Edits to a nanobody against a cyanobacterial HAD-superfamily hydrolase

The target was a HAD-superfamily hydrolase (subfamily IA, variant 3) from Cyanophyceae: MTAGLLFDMDGVIVDSEPIHARAGAIALQRCHLSLDLAPISLQFKGRTDRDMFEYLVQHQTDTPPAEQPLLVQRLIEEKAKAFGELLAEVPLVPGVLEFLAASRQRFSALAVTTSAIRRDQAQIFQRFDLHRWFDAVITAEDIQRAKPDPEPYLKTAAAVGLDPALCWVIEDSTHGIRAAKGAGCFAVGLTTAFTAEELRHAGADVVVDSFAELAALLFARASRSDNLPV

The starting nanobody, numbered sequentially along its chain, was: QVQLVESGGGLVQPGGSLRLSCAASGIIGDIAFGGWYRQAPGKQRELVARSIGEDDTKYADSVKGRFTISRDNDKSTVYLQMNSLKPEDTAVYYCNILLLDRRTGEIIYSWGQGTQVTVSS

Here is the predicted structure of the unmutated complex.
Amino acid sequence: MTAGLLFDMDGVIVDSEPIHARAGAIALQRCHLSLDLAPISLQFKGRTDRDMFEYLVQHQTDTPPAEQPLLVQRLIEEKAKAFGELLAEVPLVPGVLEFLAASRQRFSALAVTTSAIRRDQAQIFQRFDLHRWFDAVITAEDIQRAKPDPEPYLKTAAAVGLDPALCWVIEDSTHGIRAAKGAGCFAVGLTTAFTAEELRHAGADVVVDSFAELAALLFARASRSDNLPV
Amino acid sequence: QVQLVESGGGLVQPGGSLRLSCAASGIIGDIAFGGWYRQAPGKQRELVARSIGEDDTKYADSVKGRFTISRDNDKSTVYLQMNSLKPEDTAVYYCNILLLDRRTGEIIYSWGQGTQVTVSS
């Protein structure tokens, strides 16, 4: 039987937003920009670093248009270096490994769909030995249109040979939920970054606060007629 | 791919009732999720009712108090009881089931092909 689980990485597998914020601040400092990412951080949650830095450079600096592409590229590179320096501080989301173990035996495909660059994704996977769980990984380099466009989830479903309508997506961002619903997937909202109301408003089919809650919904014995309540 | 067998659709007068059922043919399993969706001509498919886990149910505002979703795990079947039907309930209704197969432990996730419900005005 065919059913897929497609995981976002940041805020779903790893609790990485504070580290991305610190790496972004270091990149700005190294590029001699006195700017604060905090006002726009949620606006770009689930989007790529390129989208965020293009917006920042265009709207919050006096950088001449001809110089903007090179500054954006340098910011991306400096953030990637800083993220790697901080990698040891990135924790797993509680319960994710237990959930992956339960899911691997029950779903035909597990995959990752991340707006992160491949360098960051690969470092996280190496640190936590995550490659063993997943059949495919789609990163920022694999797409032309980032979340909330459905392309990232469409490509991920295609990479595992599944109809998107047979895939469940686990996401923590409003952009990611919209991408999943636009692809025709079932969307699970995880409340690591946004409130349940924000995730439902974005279109989440179910919202949970933890992987333990999601496992209870998916894998608990549901046959009440065969097993009376204890 | 597992076939879902939908039944219970048809033509009914306003104020009438229908009971839709949806079963995973040939599978004995624990239903983790059951959902009913509908699509009227020219509109997007929308959730009507869903049941997940043991006691978690949700309904679209437009059907709340009139429709009831239920499950029978002995029959691996999801139901939608539709009462006080209105012309605006006219649509193709699709079921969607996620179940844990008792024999294999594998997840089975599938959609029905749809059943027409028509409420004459």

All structures and binding effects described here were inferred by computation, and none was measured.

In the first trial, I31L, R50V and Y109W together greatly decreased the binder's predicted affinity. In the starting design, Tyr109 of CDR3 lay against the target's Leu166 and Trp168 and hydrogen-bonded to the latter. Ile31 of CDR1 only grazed target Ala222, as Arg50 of CDR2 did Asp205 and Val206. The variant could not be placed reliably. Disturbing Tyr109, the most engaged of these residues, was a possible but untested cause.

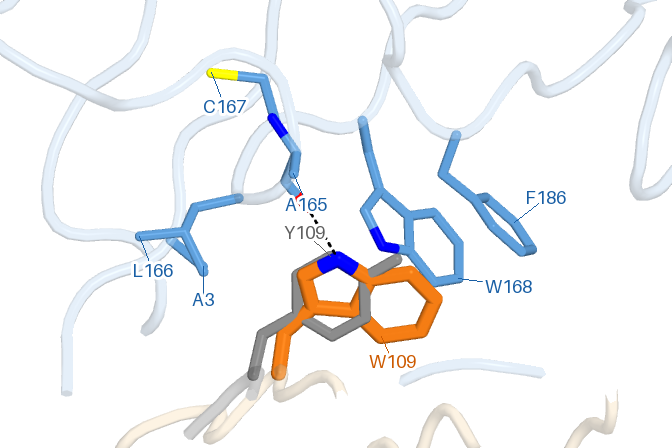
Y109W near target Leu166 and Trp168, with the old side chain in gray, the new one in orange and target residues in blue. Each close-up shows one of several predicted models, with close polar atoms joined by dashes; the discussion ignores those that don't recur across predictions.

E54D and Y109H, placed in the starting design, seemed highly unfavorable to modelled binding. Glu54 of CDR2 had formed a salt bridge with target Arg224, which a shorter aspartate might struggle to reach, and histidine offered Leu166 and Trp168 a smaller, more polar ring than tyrosine. No dependable complex emerged to distinguish these possibilities.

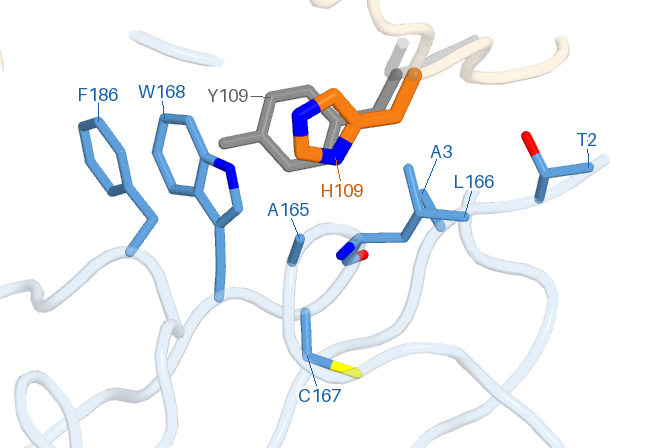
Y109H with target Leu166, Trp168 and Phe186.

The effect of A32P was a predicted improvement in target engagement. This CDR1 position rested against Leu218, in a target helix, both before and after the edit. Since the partner was unchanged, the gain may have come from proline stiffening the loop or fitting the leucine more closely. The Pro32 design became the running best.

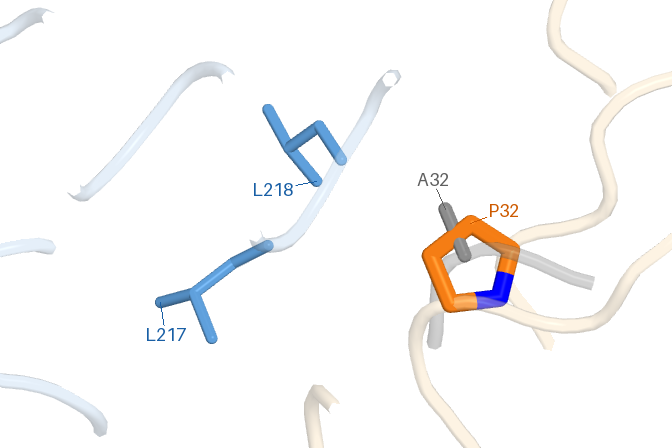
A32P beside target Leu217 and Leu218.

P32L with S110Q appeared to compromise predicted binding severely. The pair removed the proline next to target Leu218 and lengthened a CDR3 serine that had only brushed Leu166. Leucine would have kept position 32 hydrophobic while freeing its backbone, but without a trustworthy model neither edit could be singled out.

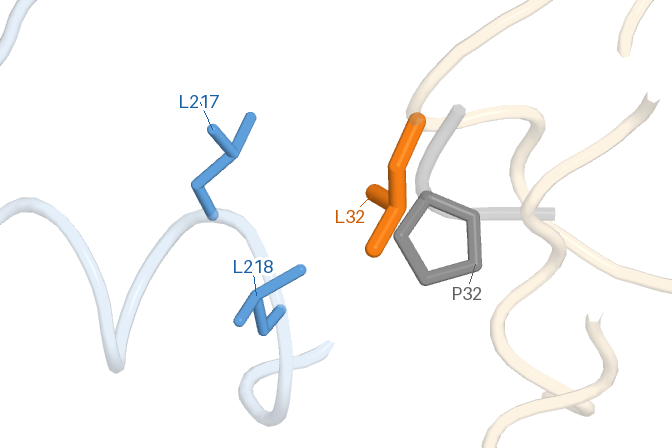
P32L beside target Leu217 and Leu218.

Introducing P32L, G105M and S110W sharply decreased the expected affinity. Besides replacing the proline and putting a bulky ring near target Leu166, these edits altered Gly105 of CDR3, whose backbone had hydrogen-bonded to target Arg106. The binding mode was again unresolved. The shared P32L edit made the loss of proline a suspect, although position 110 had also grown in both trials.

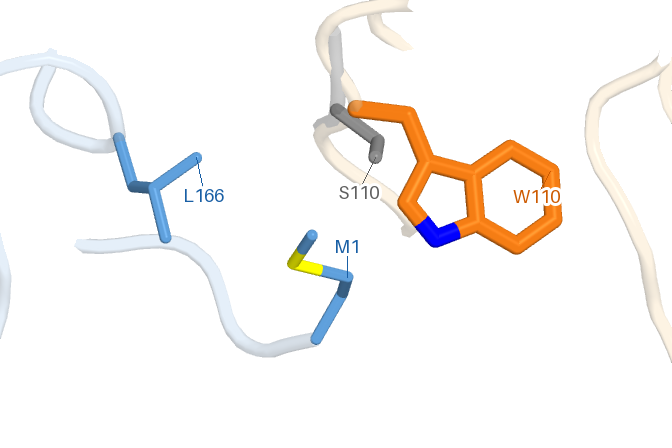
S110W, laid onto the earlier design's pose, with target Met1 and Leu166.

With G53Y in place, the binder was predicted to bind far worse. Gly53 of CDR2 had made marginal contact with target Leu217, and the tyrosine pressed against that residue. The contacts thus did not explain the loss, though a rigid aromatic ring may have been hard to accommodate beside the helix.

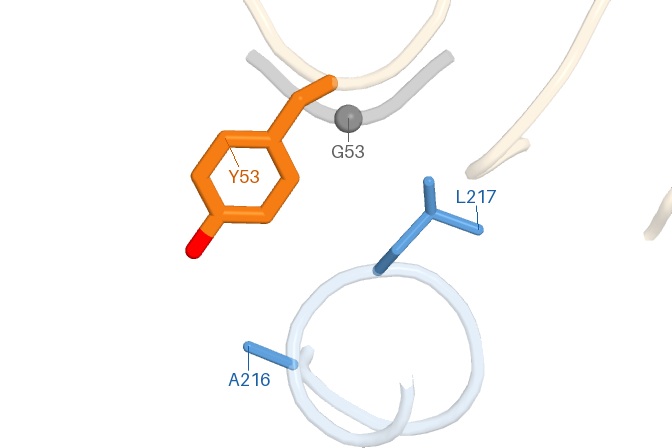
G53Y next to target Ala216 and Leu217.

Within CDR3, the D101S and G105D changes increased the computed affinity, and the pose shifted. Asp101 had lacked a consistent partner, whereas Ser101 made a backbone hydrogen bond to target Arg221. At position 105, the glycine's backbone bond to target Arg106 gave way to salt bridges from the aspartate to Arg106 and Arg221. The binder's Leu100 also gained contact with Phe219 and a backbone hydrogen bond to Arg221, while its Asp30 bonded to the backbone of Ala222. A carboxylate shared by these arginines was a plausible source of the gain, but the edits were not tested separately. Both entered the running best.

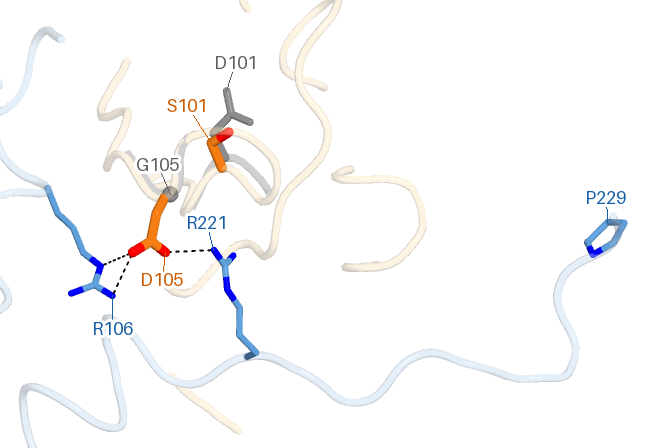
G105D and D101S with target Arg106, Arg221 and Pro229.

I108Y seemed inconsequential for predicted binding. Ile108 of CDR3 had no persistent contact in the running best, and the tyrosine reached target Met1. The binder's Asp105 gained packing with target Arg106, and Tyr109 with Ala3. Meanwhile Leu98 lost Leu218, and Arg102 moved away from the like charge of target Arg221. These changes may have offset one another, and the edit was not retained.

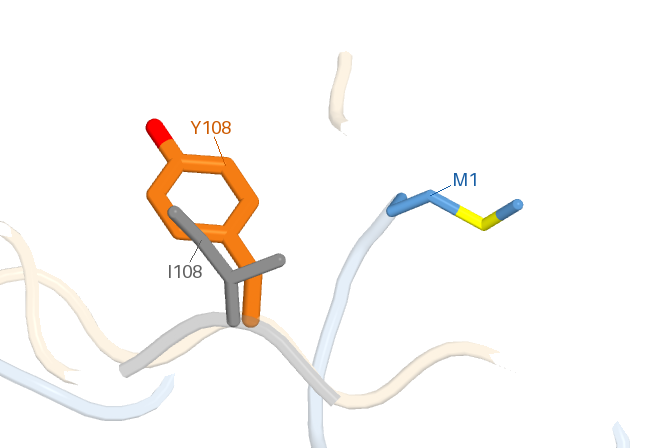
I108Y and target Met1.

Modelled engagement was greatly reduced by P32F, I52M and E106V. Pro32 had contacted target Leu218, Ile52 of CDR2 had lain across the strand residues Trp168 and Val206, and Glu106 of CDR3 had touched Met1. All the replacements were hydrophobic, yet they yielded no credible complex. Shape or loop conformation may have mattered more than added hydrophobicity, but the responsible edit remained unknown.

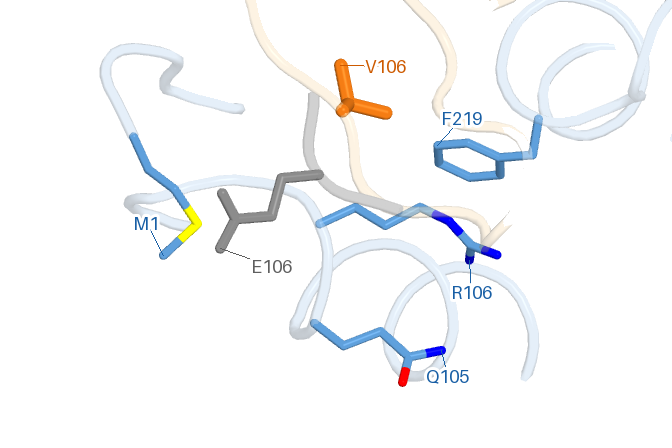
E106V, laid onto the earlier design's pose, with target Met1, Gln105, Arg106 and Phe219.

E106R, I108Y and Y109N together appeared to boost predicted binding. The binder's new Arg106 gave up the glutamate's contact with Met1 and only skimmed the target's Gln105, Arg106 and Ser108, while Tyr108 found no lasting partner. Asn109 relinquished the tyrosine's contact with Trp168, but nestled against Ala3 and Leu166 and hydrogen-bonded to the Leu166 backbone. Framework Trp111 gained packing against target Ala165, Leu98 lost Leu218, and Arg102 again left the vicinity of Arg221. Because I108Y alone had been neutral, the other edits were likelier contributors, with the asparagine's amide offering the clearest rationale. All three were carried forward.

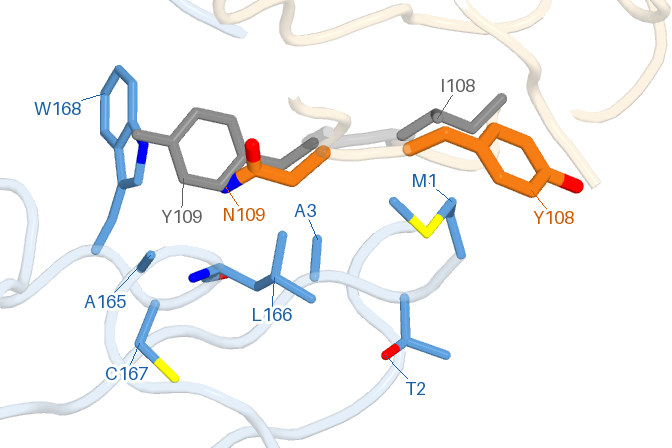
Y109N and I108Y with target Met1, Ala3, Leu166 and Trp168.

Introducing P32W, E54K and D105E lowered the computed affinity considerably and shifted the pose. Trp32 kept the contact with target Leu218 and added Trp168, while Lys54 lost the glutamate's faint contact with Asp226. Glu105 still paired with target Arg106 but, unlike aspartate, no longer with Arg221. The binder's Asp30 also lost its salt bridge to Arg221, and Leu100 lost both its packing and its backbone bond there. Release of this arginine probably accounted for much of the decline, whichever edit caused it.

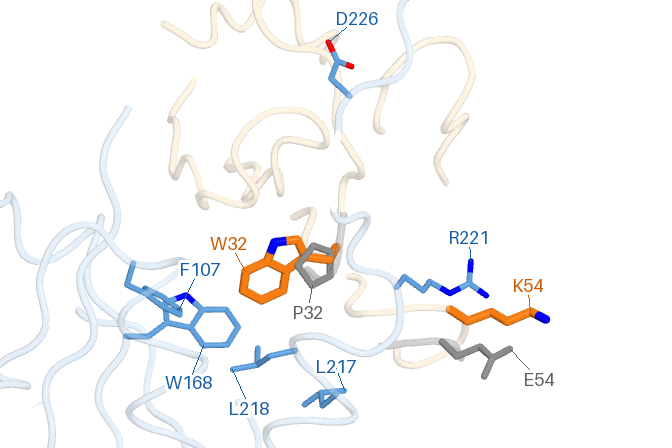
P32W and E54K with target Trp168, Leu218, Arg221 and Asp226.

With P32R, F33M and R50V in place, the binder was expected to bind about as well as the running best, which was kept. Arg32 maintained contact with target Leu218 and hydrogen-bonded to the backbone of Ala216, Leu217 and Ala220, as suits a guanidinium group near the end of a helix. Met33 covered Trp168 and Phe186, as phenylalanine had. Val50 exchanged the arginine's bond to the Asp205 backbone for contact with Phe186. The binder's Lys58 gained a salt bridge to Asp205, and Ile52 lost Leu217. Proline was therefore replaceable in this combination, perhaps because the new hydrogen bonds compensated.

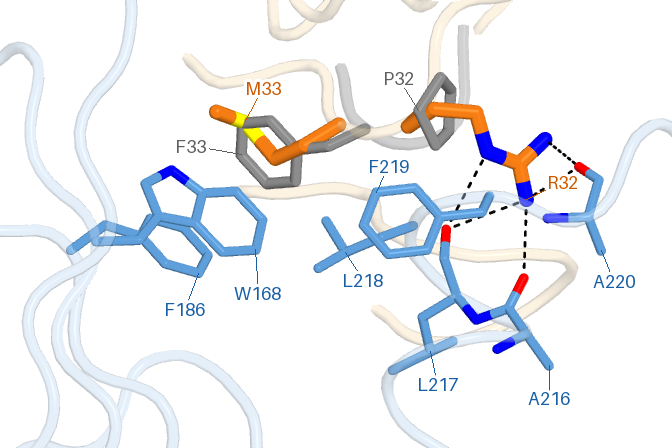
P32R and F33M with target Trp168, Phe186 and Ala216 through Ala220.

The T57A and N109L changes decreased the predicted affinity. Position 57 in CDR2 had no stable contact in either form. Leu109 preserved the packing against target Ala3 and Leu166 but could not supply the side-chain hydrogen bond to the Leu166 backbone, and the binder's Trp111 lost its packing with Ala165. This suggested that the polar group at position 109 mattered, although an indirect effect of T57A could not be excluded.

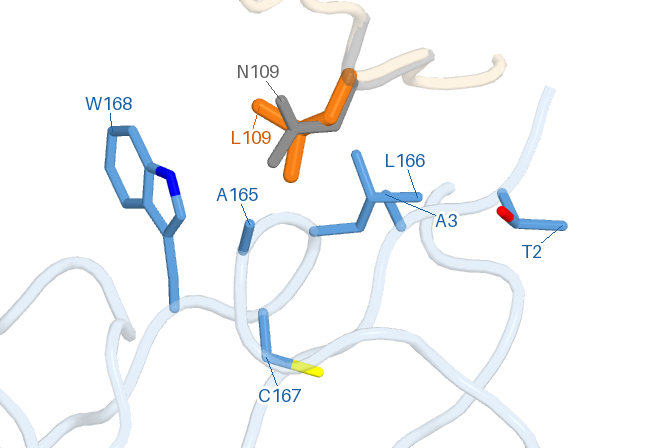
N109L with target Ala3, Ala165 and Leu166.

G53R and S101A seemed to make little difference to modelled binding and were not adopted. Where glycine had scarcely met target Leu217, Arg53 hydrogen-bonded to the backbone of Ala216, Leu217 and Ala220 and leaned on Ala220. The neighboring Ile52 lost Trp168, possibly cancelling the benefit. Position 53 could thus hold a long side chain, perhaps because arginine is more flexible than tyrosine. Ala101 kept the backbone bond to Arg221, implying that the serine hydroxyl was dispensable.

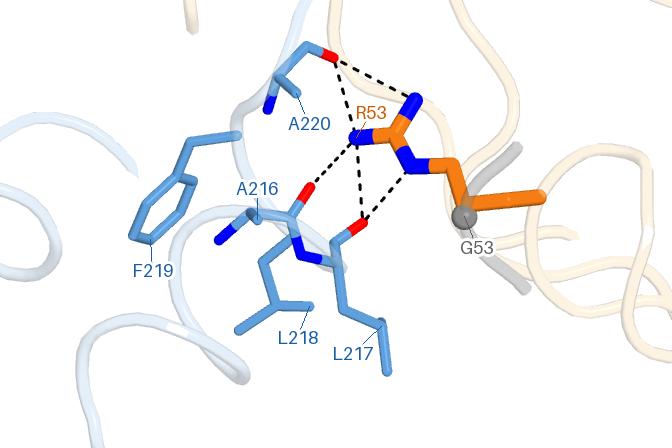
G53R with target Ala216, Leu217 and Ala220.

L98S greatly reduced predicted engagement. Leu98 of CDR3 had rested on target Trp168, which the small, polar serine hardly reached. Other contacts loosened too, as Ile52 lost Trp168, Ile107 its packing with target Arg106, and Asn109 its contact with Ala3. The binder's Arg50 came close to the like-charged Arg200, and new contacts from Asp30 to Arg221 and from Tyr37 to Asp205 did not compensate. The leucine apparently supported the surrounding interface as well as covering the tryptophan.

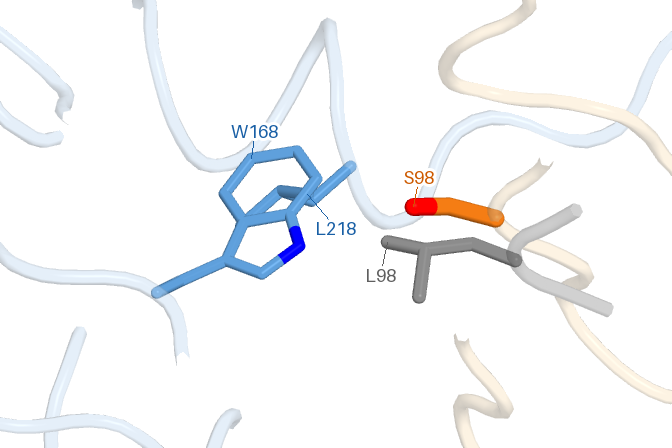
L98S with target Trp168 and Leu218.

K58R appeared neutral for computed binding and was not kept. Lys58 of CDR2 had made slight contact with target Ala204, and the arginine hydrogen-bonded to its backbone. Such a bond, probably exposed to competing water, may have been worth little.

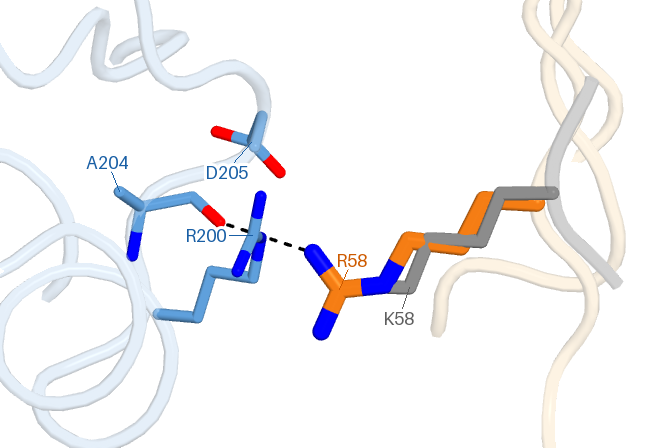
K58R with target Arg200, Ala204 and Asp205.

The best design overall carried A32P, D101S, G105D, E106R, I108Y and Y109N. It had a confidently modelled interface and was predicted to bind far better than the starting nanobody.

Its sequence was: QVQLVESGGGLVQPGGSLRLSCAASGIIGDIPFGGWYRQAPGKQRELVARSIGEDDTKYADSVKGRFTISRDNDKSTVYLQMNSLKPEDTAVYYCNILLLSRRTDRIYNSWGQGTQVTVSS

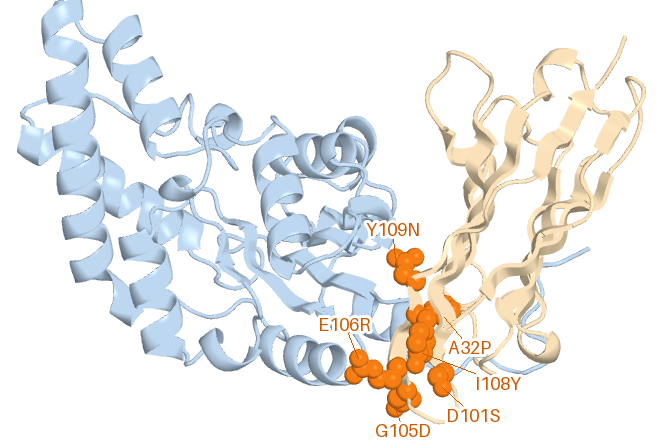
The final complex, with the target in pale blue, the binder in pale orange and the side chains that differ from the start as orange spheres.

The predictions favored hydrophobic cover for the target's Trp168, Phe186, Val206 and the helical stretch from Leu217 to Phe219. The binder supplied it through Phe33, Ile52, Leu98, Leu100 and Ile107, with a compact proline at position 32 against Leu218. They also favored acidic partners for the target's arginines, with Asp105 bridging Arg106 and Arg221 and Asp30 joining Arg221. Backbone bonds from positions 100, 101 and 107 reinforced this region. At the target's Ala165 and Leu166, the preferred arrangement was a small hydrogen-bonding amide at position 109 beside framework Trp111.

The clearest changes to avoid, on these predictions, were serine at position 98 and tyrosine at position 53. Leucine or aromatic residues at position 32, glutamate at 105, and tryptophan, histidine or leucine at 109 also fared poorly, though only alongside other edits. Additional hydrogen bonds around the target's Ala204 and Ala216 to Ala220 brought no net predicted gain, whereas the favored design kept Trp168 covered and held both Arg106 and Arg221.